# Side chains at a minibinder interface

The target was a DUF35 domain-containing protein from Natrialbaceae.

Target sequence: MQPWFVDFAEGIDDGDPIYLACAECGSTALPPRTVCPECGTRTLEERSLAETATVTASTTIFSSIPEFADETPYTVVIAAFDEGVQLTGQLRGADEVDRGESVTVNVEERGDDEWLITFSPTD

Starting minibinder: RSEREELAEEAMEFIRELAEQLGMEGEVEEEMRSRNASEEHMEFLRELLEQRDQIRHANRAQMMLVLHAAIAAWNAIQ

Folding the sequences together gives this model.
């Protein structure tokens, strides 16, 4: 069982996603950790992640493994938050986005405690 | 080996690791093609690899999204 992702995704859905950051060096810990991987301190603090991020990369899937062929084409986005967190999600509300564009993070429930991270253009 | 070839190999190993976690090794091996990334798709793969720990501990839906995107980017470098 990997409950951190469910908790994180539910936080996105509620508008208050929580991640850990090192109080000494600012390194982010997602998934959560008890010791900062950069400086070895145990002083990790909960922080709230912003709702918007900046696109750093994207790719469009035109064909897929046959099990999922009905979902193509779709675009997958990597976006960076000012806090130093990166997330990957599926694009919603547009067919494409450019690097540097602002996107808003959301989630979609895909089954029993299964969540998918999504991004949509920020208007 | 060039930096591009090393990145492609590392991405391939990550793809196979996710496929194993998802029980999809055979399907993924049939979908994969060989080598030599474009810069755009190389950047996408590099950024995904930075998220390895997140993705390895995500749930099935999120891992499937990443797996398909990684395969697509890897194949686009042919």
């Amino acid at each position: 069982m990997q409950p951190w992702f469910v908790d994180f995704a539910e936080g996105i859905d509620d508008g208050d996603p929580i991640y850990l950051a090192c109080a000494e060096c600012g390194s982010t810990a997602l998934p959560p950790r008890t010791v900062c991987p950069e400086c070895g301190t145990r002083t990790l603090e909960e922080r709230s992640l912003a709702e918007t991020a900046t696109v750093t990369a994207s790719t469009t899937i035109f064909s897929s493994i046959p099990e999922f062929a009905d979902e193509t084409p779709y675009t997958v986005v990597i976006a960076a938050f000012d806090e130093g967190v990166q997330l990957t999600g599926q694009l919603r509300g547009a067919d494409e986005v450019d690097r540097g564009e602002s996107v808003t993070v959301n989630v979609e429930e895909r089954g029993d405690d299964e969540w998918l991270i999504t991004f949509s253009p920020t208007d | 080996r060039s930096e591009r070839e090393e990145l492609a190999e590392e991405a391939m190993e990550f793809i196979r690791e996710l496929a194993e976690q998802l029980g999809m090794e055979g399907e993924v091996e049939e979908e994969m093609r060989s080598r030599n990334a474009s810069e755009e798709h190389m950047e996408f793969l590099r950024e995904l690899l930075e998220q390895r720990d997140q993705i390895r501990h995500a749930n099935r839906a999120q891992m499937m999204l990443v797996l398909h995107a990684a395969i697509a980017a890897w194949n686009a470098i042919q």

All structures and outcomes here were computed from models of the binding interface, not measured.

## Helix 3 and the following loop

The first mutant changed Q to T at position 51 and N to T at position 59. Binder Q51 had hydrogen-bonded to target T88, and binder N59 to the backbone of target D113. In a word, the predicted effect was neutral, so the starting design remained the reference. The shorter T51 lost the T88 bonds, while binder T59 bonded to the backbone of target W115. New backbone bonds to target E114 may have compensated.

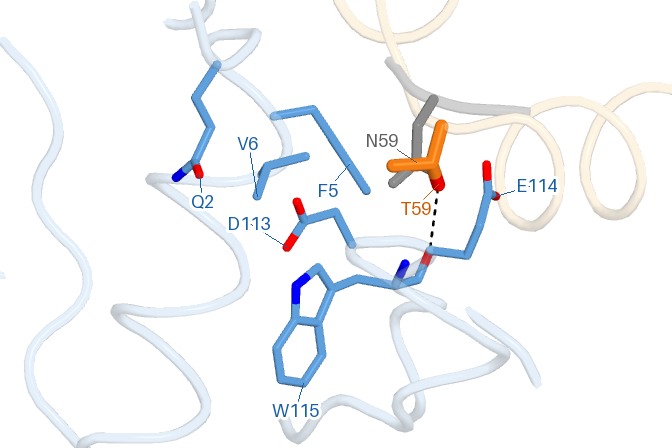
N to T at position 59 near target D113, E114 and W115, with the old side chain gray, the new one orange and the target blue. These views use one predicted model apiece and draw its polar contacts as dashes; only those that persist from model to model count as bonds in the text.

Next came E to R at position 47, which had touched target T56 and I78, and Q to M at position 62, which had bonded to the target backbone at T88 and I117. The predictions suggested that this mutant might well bind more tightly, and it became the reference. R47 bonded to target Q86, as did binder E50, and M62 lay against target F5, L116 and I117. Either the new bonds or methionine's nonpolar fit could have helped.

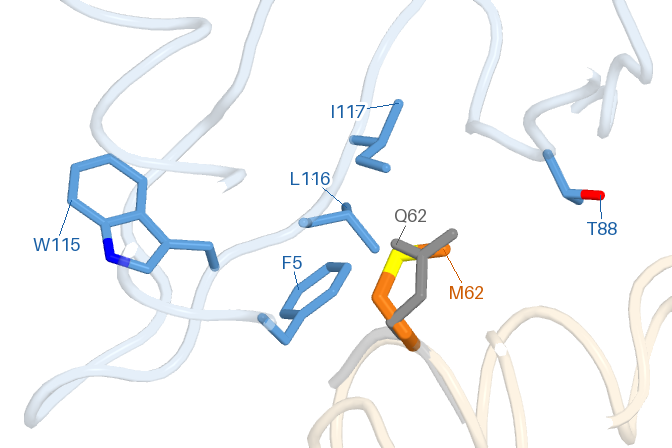
Q to M at position 62, with target F5, T88, L116 and I117.

## Helices 3 and 4 against the target's strands

The third mutant combined R to M at position 47, Q to F at position 54 and L to Y at position 65. Binder R47 and Q54 had bonded to target Q86, while L65 had rested on target Y74, V76, G89, Q90 and L116. Predicted affinity went down. F54 found a broad hydrophobic patch, but both mutated helix 3 residues lost their Q86 bonds, and Y65 lost V76 and G89. Those losses probably outweighed the added packing.

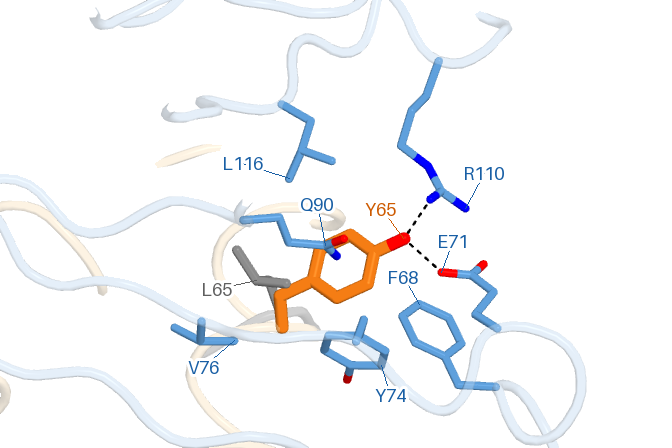
L to Y at position 65, with target Y74, V76, Q90 and L116.

The reference then received Q to G at position 51, A to V at position 58 and V to L at position 66. Binder Q51 and V66 had contacted target T88, and A58 had touched target F5. Carrying these mutations, the binder was expected to attach less firmly. V58 added target Q2 and W4, and L66 kept T88, but G51 only grazed target Q86. Glycine removes a side chain and tends to destabilize helices, making it a plausible cause.

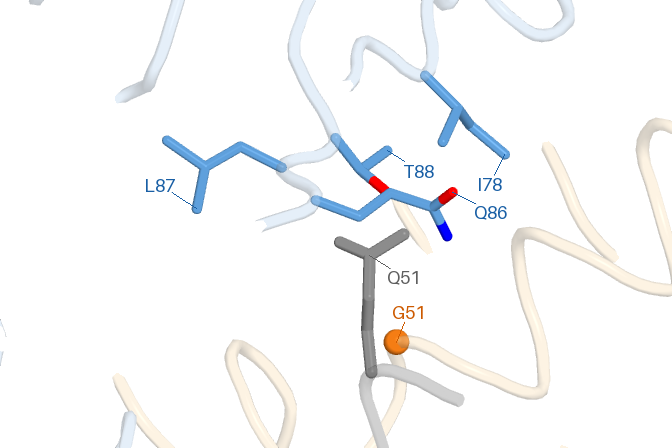
Q to G at position 51, with target Q86, L87 and T88.

In helix 4, A to I at position 61, beside target R110, was paired with L to A at position 65, where leucine had spanned several target strands. The pair made modelled binding weaker. Binder I61 gained target F68, E114 and W115, but A65 reached only target F68 and Q90. Extra bulk nearby apparently could not replace the leucine.

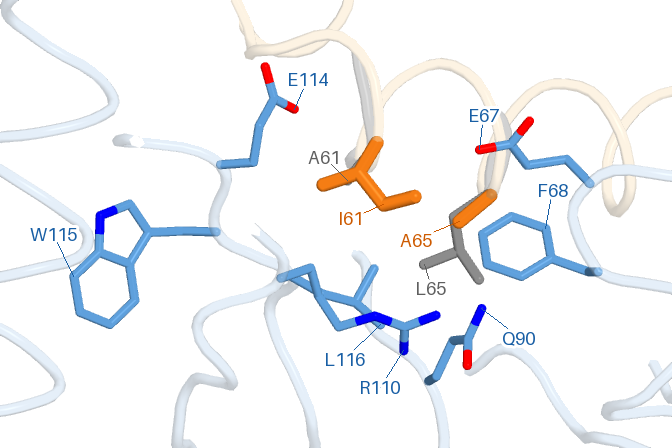
L to A at position 65 and A to I at position 61, with target F68, Q90, R110 and E114.

The sixth mutant changed Q to Y at position 51, the partner of target T88, and R to K at position 60, which had only brushed target E114. The prediction, in a word, was worse. K60 remained peripheral, while Y51 bonded to target Q86 but lost L87 and T88. Binder L48, E50 and Q54 also lost contacts, suggesting that the large ring disturbed its neighbors.

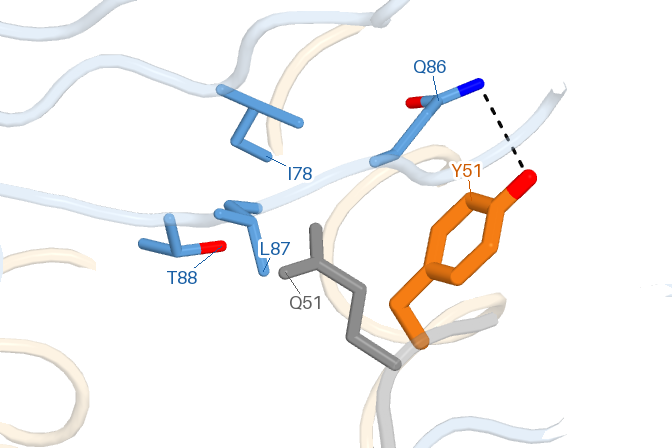
Q to Y at position 51, with target I78, Q86, L87 and T88.

The next mutations were F to I at position 44, D to G at position 53 and L to P at position 65. Binder F44 had covered target A57, S58, T59, V76 and I78, D53 had formed a salt bridge with target R33, and L65 had lain across the strands. This mutant seemed likely, from the models, to bind less tightly than the reference. I44 kept only target T59, the salt bridge vanished, and P65 retained just target Y74 and Q90. Lost packing and two poor helix formers could all have contributed.

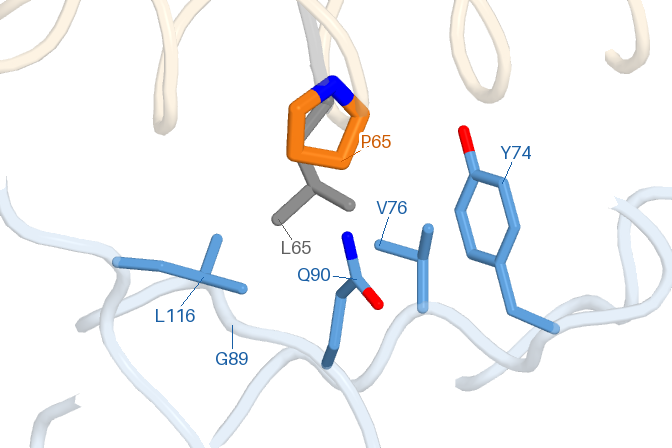
L to P at position 65, with target Y74, V76, G89 and Q90.

## Around the turn into helix 4

The eighth mutant carried H to A at position 57, N to M at position 59 and V to E at position 66. Binder H57 had contacted target W4, N59 had bonded to the backbone of target W115, and V66 had touched target T88. Computed affinity fell. M59 gained target V6 but lost the W115 bond, and binder A57 lacked the former backbone bond to W4. E66 still touched T88, where burying a charge may have been costly.

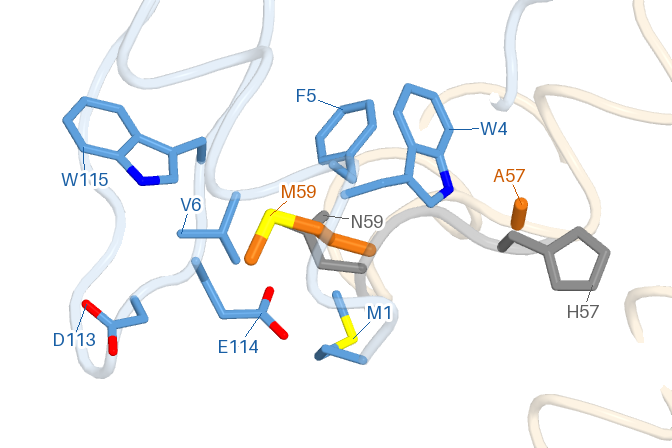
N to M at position 59 and H to A at position 57, with target W4, F5, V6 and W115.

Then came D to E at position 53, H to Q at position 57 and N to S at position 59, whose polar partners had been target R33, W4 and W115, respectively. With these mutations the binder was predicted to hold more firmly, and it became the reference. E53 lost the salt bridge, but Q57 bonded to W4 through its side chain and reached target P31, while S59 kept the W115 bond. These polar residues may have fitted the turn better.

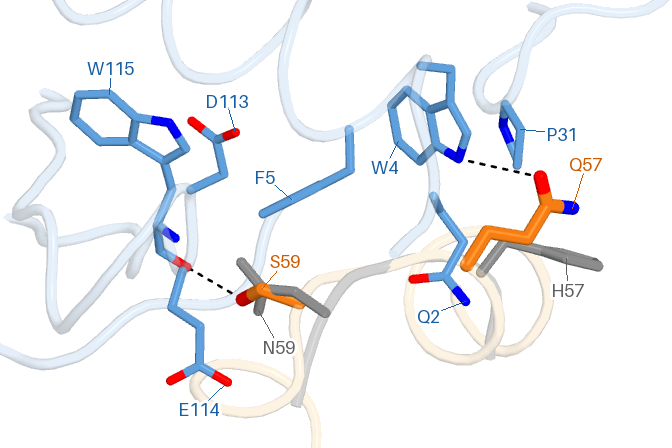
N to S at position 59 and H to Q at position 57, with target W4, F5, P31 and W115.

The tenth mutant changed M to P at position 32, A to V at position 61 and M to K at position 64. Binder M32 had lacked a lasting target contact, A61 had touched target R110, and M64 had lain against target E67 and F68. Together they strengthened predicted binding and were carried forward. V61 added target F68, E114 and L116, and K64 formed a salt bridge with E67. Fuller packing and charge pairing were plausible reasons, although P32, still without a partner, could have acted indirectly.

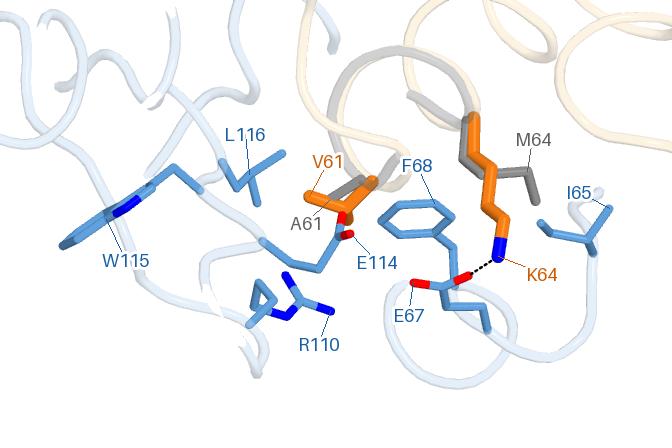
A to V at position 61 and M to K at position 64, with target E67, F68, E114 and L116.

A to S at position 58, beside target F5, was then combined with M to Q at position 62, which had touched target F5, L116 and I117. Neutral was the word for this prediction, and the reference stayed. Binder S58 kept F5, while Q62 gave up L116 and recovered its bonds to the target backbone. Hydrogen bonding and nonpolar packing may have been comparable options here.

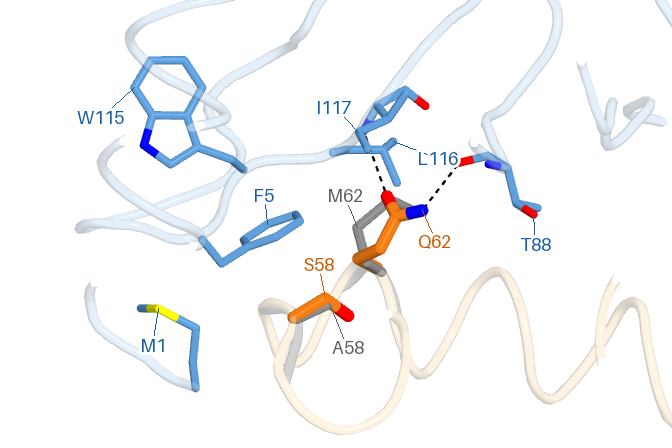
M to Q at position 62 and A to S at position 58, with target F5, T88, L116 and I117.

The twelfth mutant introduced R to L at position 47, S to Y at position 59 and K to W at position 64. Binder R47 had touched target T56 and I78 near the like-charged target R99, S59 had bonded to target W115, and K64 had paired with target E67. As modelled, it might well have bound about as tightly as the reference, which was retained. The hydrogen bond and salt bridge disappeared, perhaps offset by wider aromatic packing and relief of the repulsion.

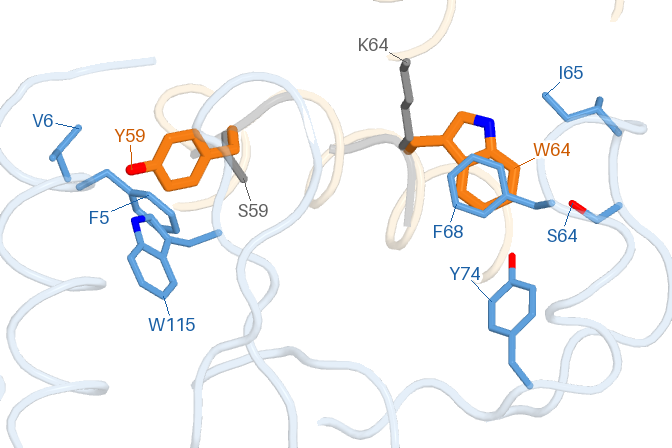
S to Y at position 59 and K to W at position 64, with target F5, I65, F68 and W115.

## Helix 3 and its flanking loops

Next were H to N at position 41, which had scarcely reached target T59, and A to S at position 58, beside target F5. Predicted affinity went up, giving a new reference. Binder N41 and S34 bonded to target T59, and binder R33 and R35 paired backbones with target F62 and T60. Binder S58 simply kept F5, so the newly engaged loop was the likelier explanation, though neither mutation was tested alone.

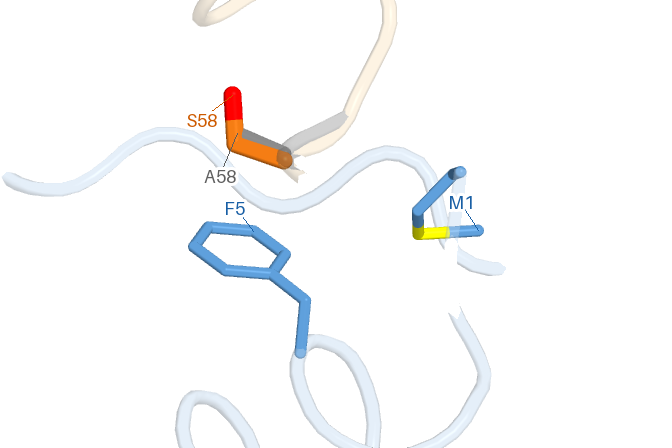
A to S at position 58, with target M1 and F5.

The fourteenth mutant changed R to L at position 35 and R to Y at position 47. Binder R35 had contacted target T60 and F62 and formed a salt bridge with target E96, while R47 had touched target I78. Carrying both, the binder was expected to attach about as firmly, and the reference stood. L35 lost the salt bridge but kept the backbone pairing, and Y47 lay against target T56 and I78. Neither positive charge appeared essential.

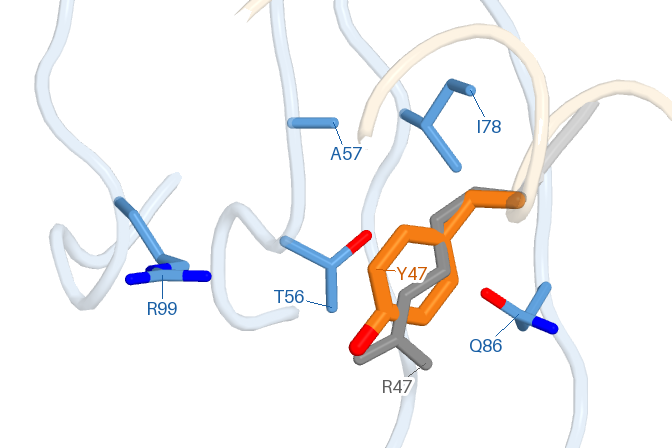
R to Y at position 47, with target T56, I78 and R99.

Another mutant combined E to W at position 30, L to R at position 48 and S to L at position 59. Binder E30 had skimmed target I65, L48 had touched target I78, and S59 had bonded to target W115. These mutations made predicted binding far weaker. W30 met target I65 and P66, but L59 lost the W115 bond. R48 bonded to target T88 while binder Q51 lost its bonds there, suggesting that the long, charged arginine intruded on a closely packed region.

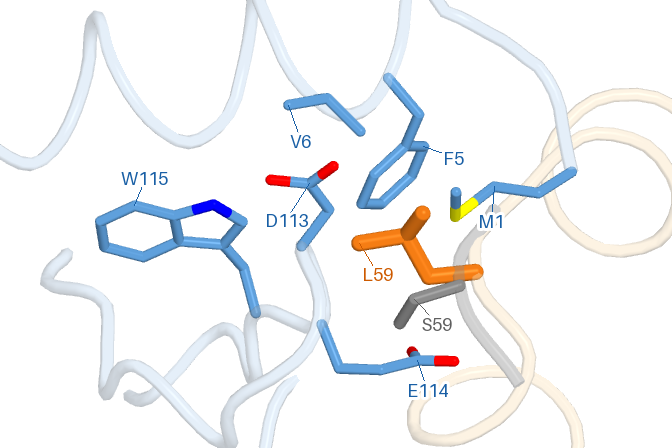
S to L at position 59, with target M1, F5, E114 and W115.

The sixteenth mutant carried R to M at position 33, R to H at position 35 and E to Q at position 43. The two arginines had paired backbones with target F62 and T60, and E43 had lain at the fringe near target T56. Summed up in a word, the prediction was neutral, leaving the reference unchanged. The salt bridge to target E96 went, but both backbone bonds survived, which probably explained the tolerance.

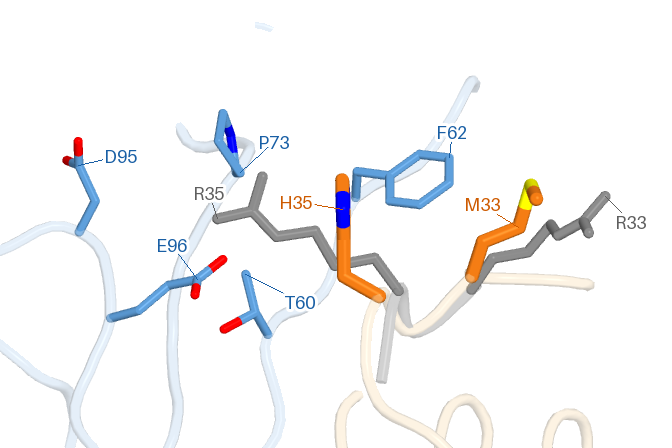
R to M at position 33 and R to H at position 35, with target T60, F62 and E96.

## The whole interface

The best design was the thirteenth mutant, predicted to bind far better than the start, with a confidently modelled interface. It had accumulated P32, N41, R47, E53, Q57, S58, S59, V61, M62 and K64.

Final sequence: RSEREELAEEAMEFIRELAEQLGMEGEVEEEPRSRNASEENMEFLRRLLEQREQIRQSSRVMMKLVLHAAIAAWNAIQ

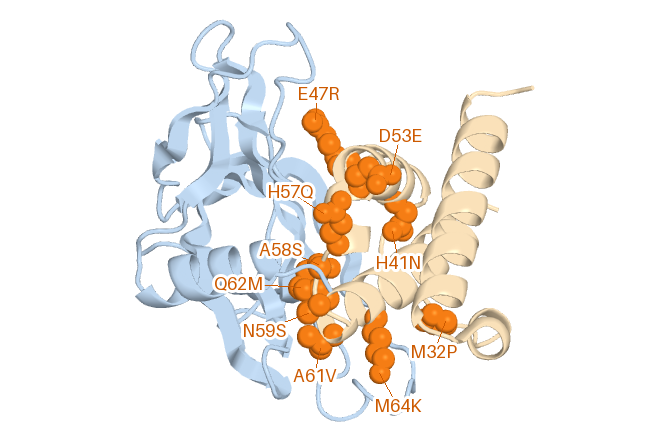
The final complex, with the target pale blue, the binder pale orange and side chains differing from the start as orange spheres.

The predictions favored a hydrophobic center, with binder F44, L48 and L65 on the target's strands and V61 and M62 near target L116, although glutamine also served at position 62. Around it they favored hydrogen-bonding side chains: binder N41 to target T59, Q51 and Q54 to target T88 and Q86, Q57 to target W4, and S59 to target W115. Binder positions 33 and 35 kept their backbone bonds with different side chains, and positions 47 and 64 accepted both positive and hydrophobic ones.

The disfavored mutants included those that replaced binder L65 or F44, put glycine or tyrosine at position 51, where threonine was tolerated, or placed a charge at position 48 or 66. Because mutations always came in groups, these preferences for individual positions remained inferences.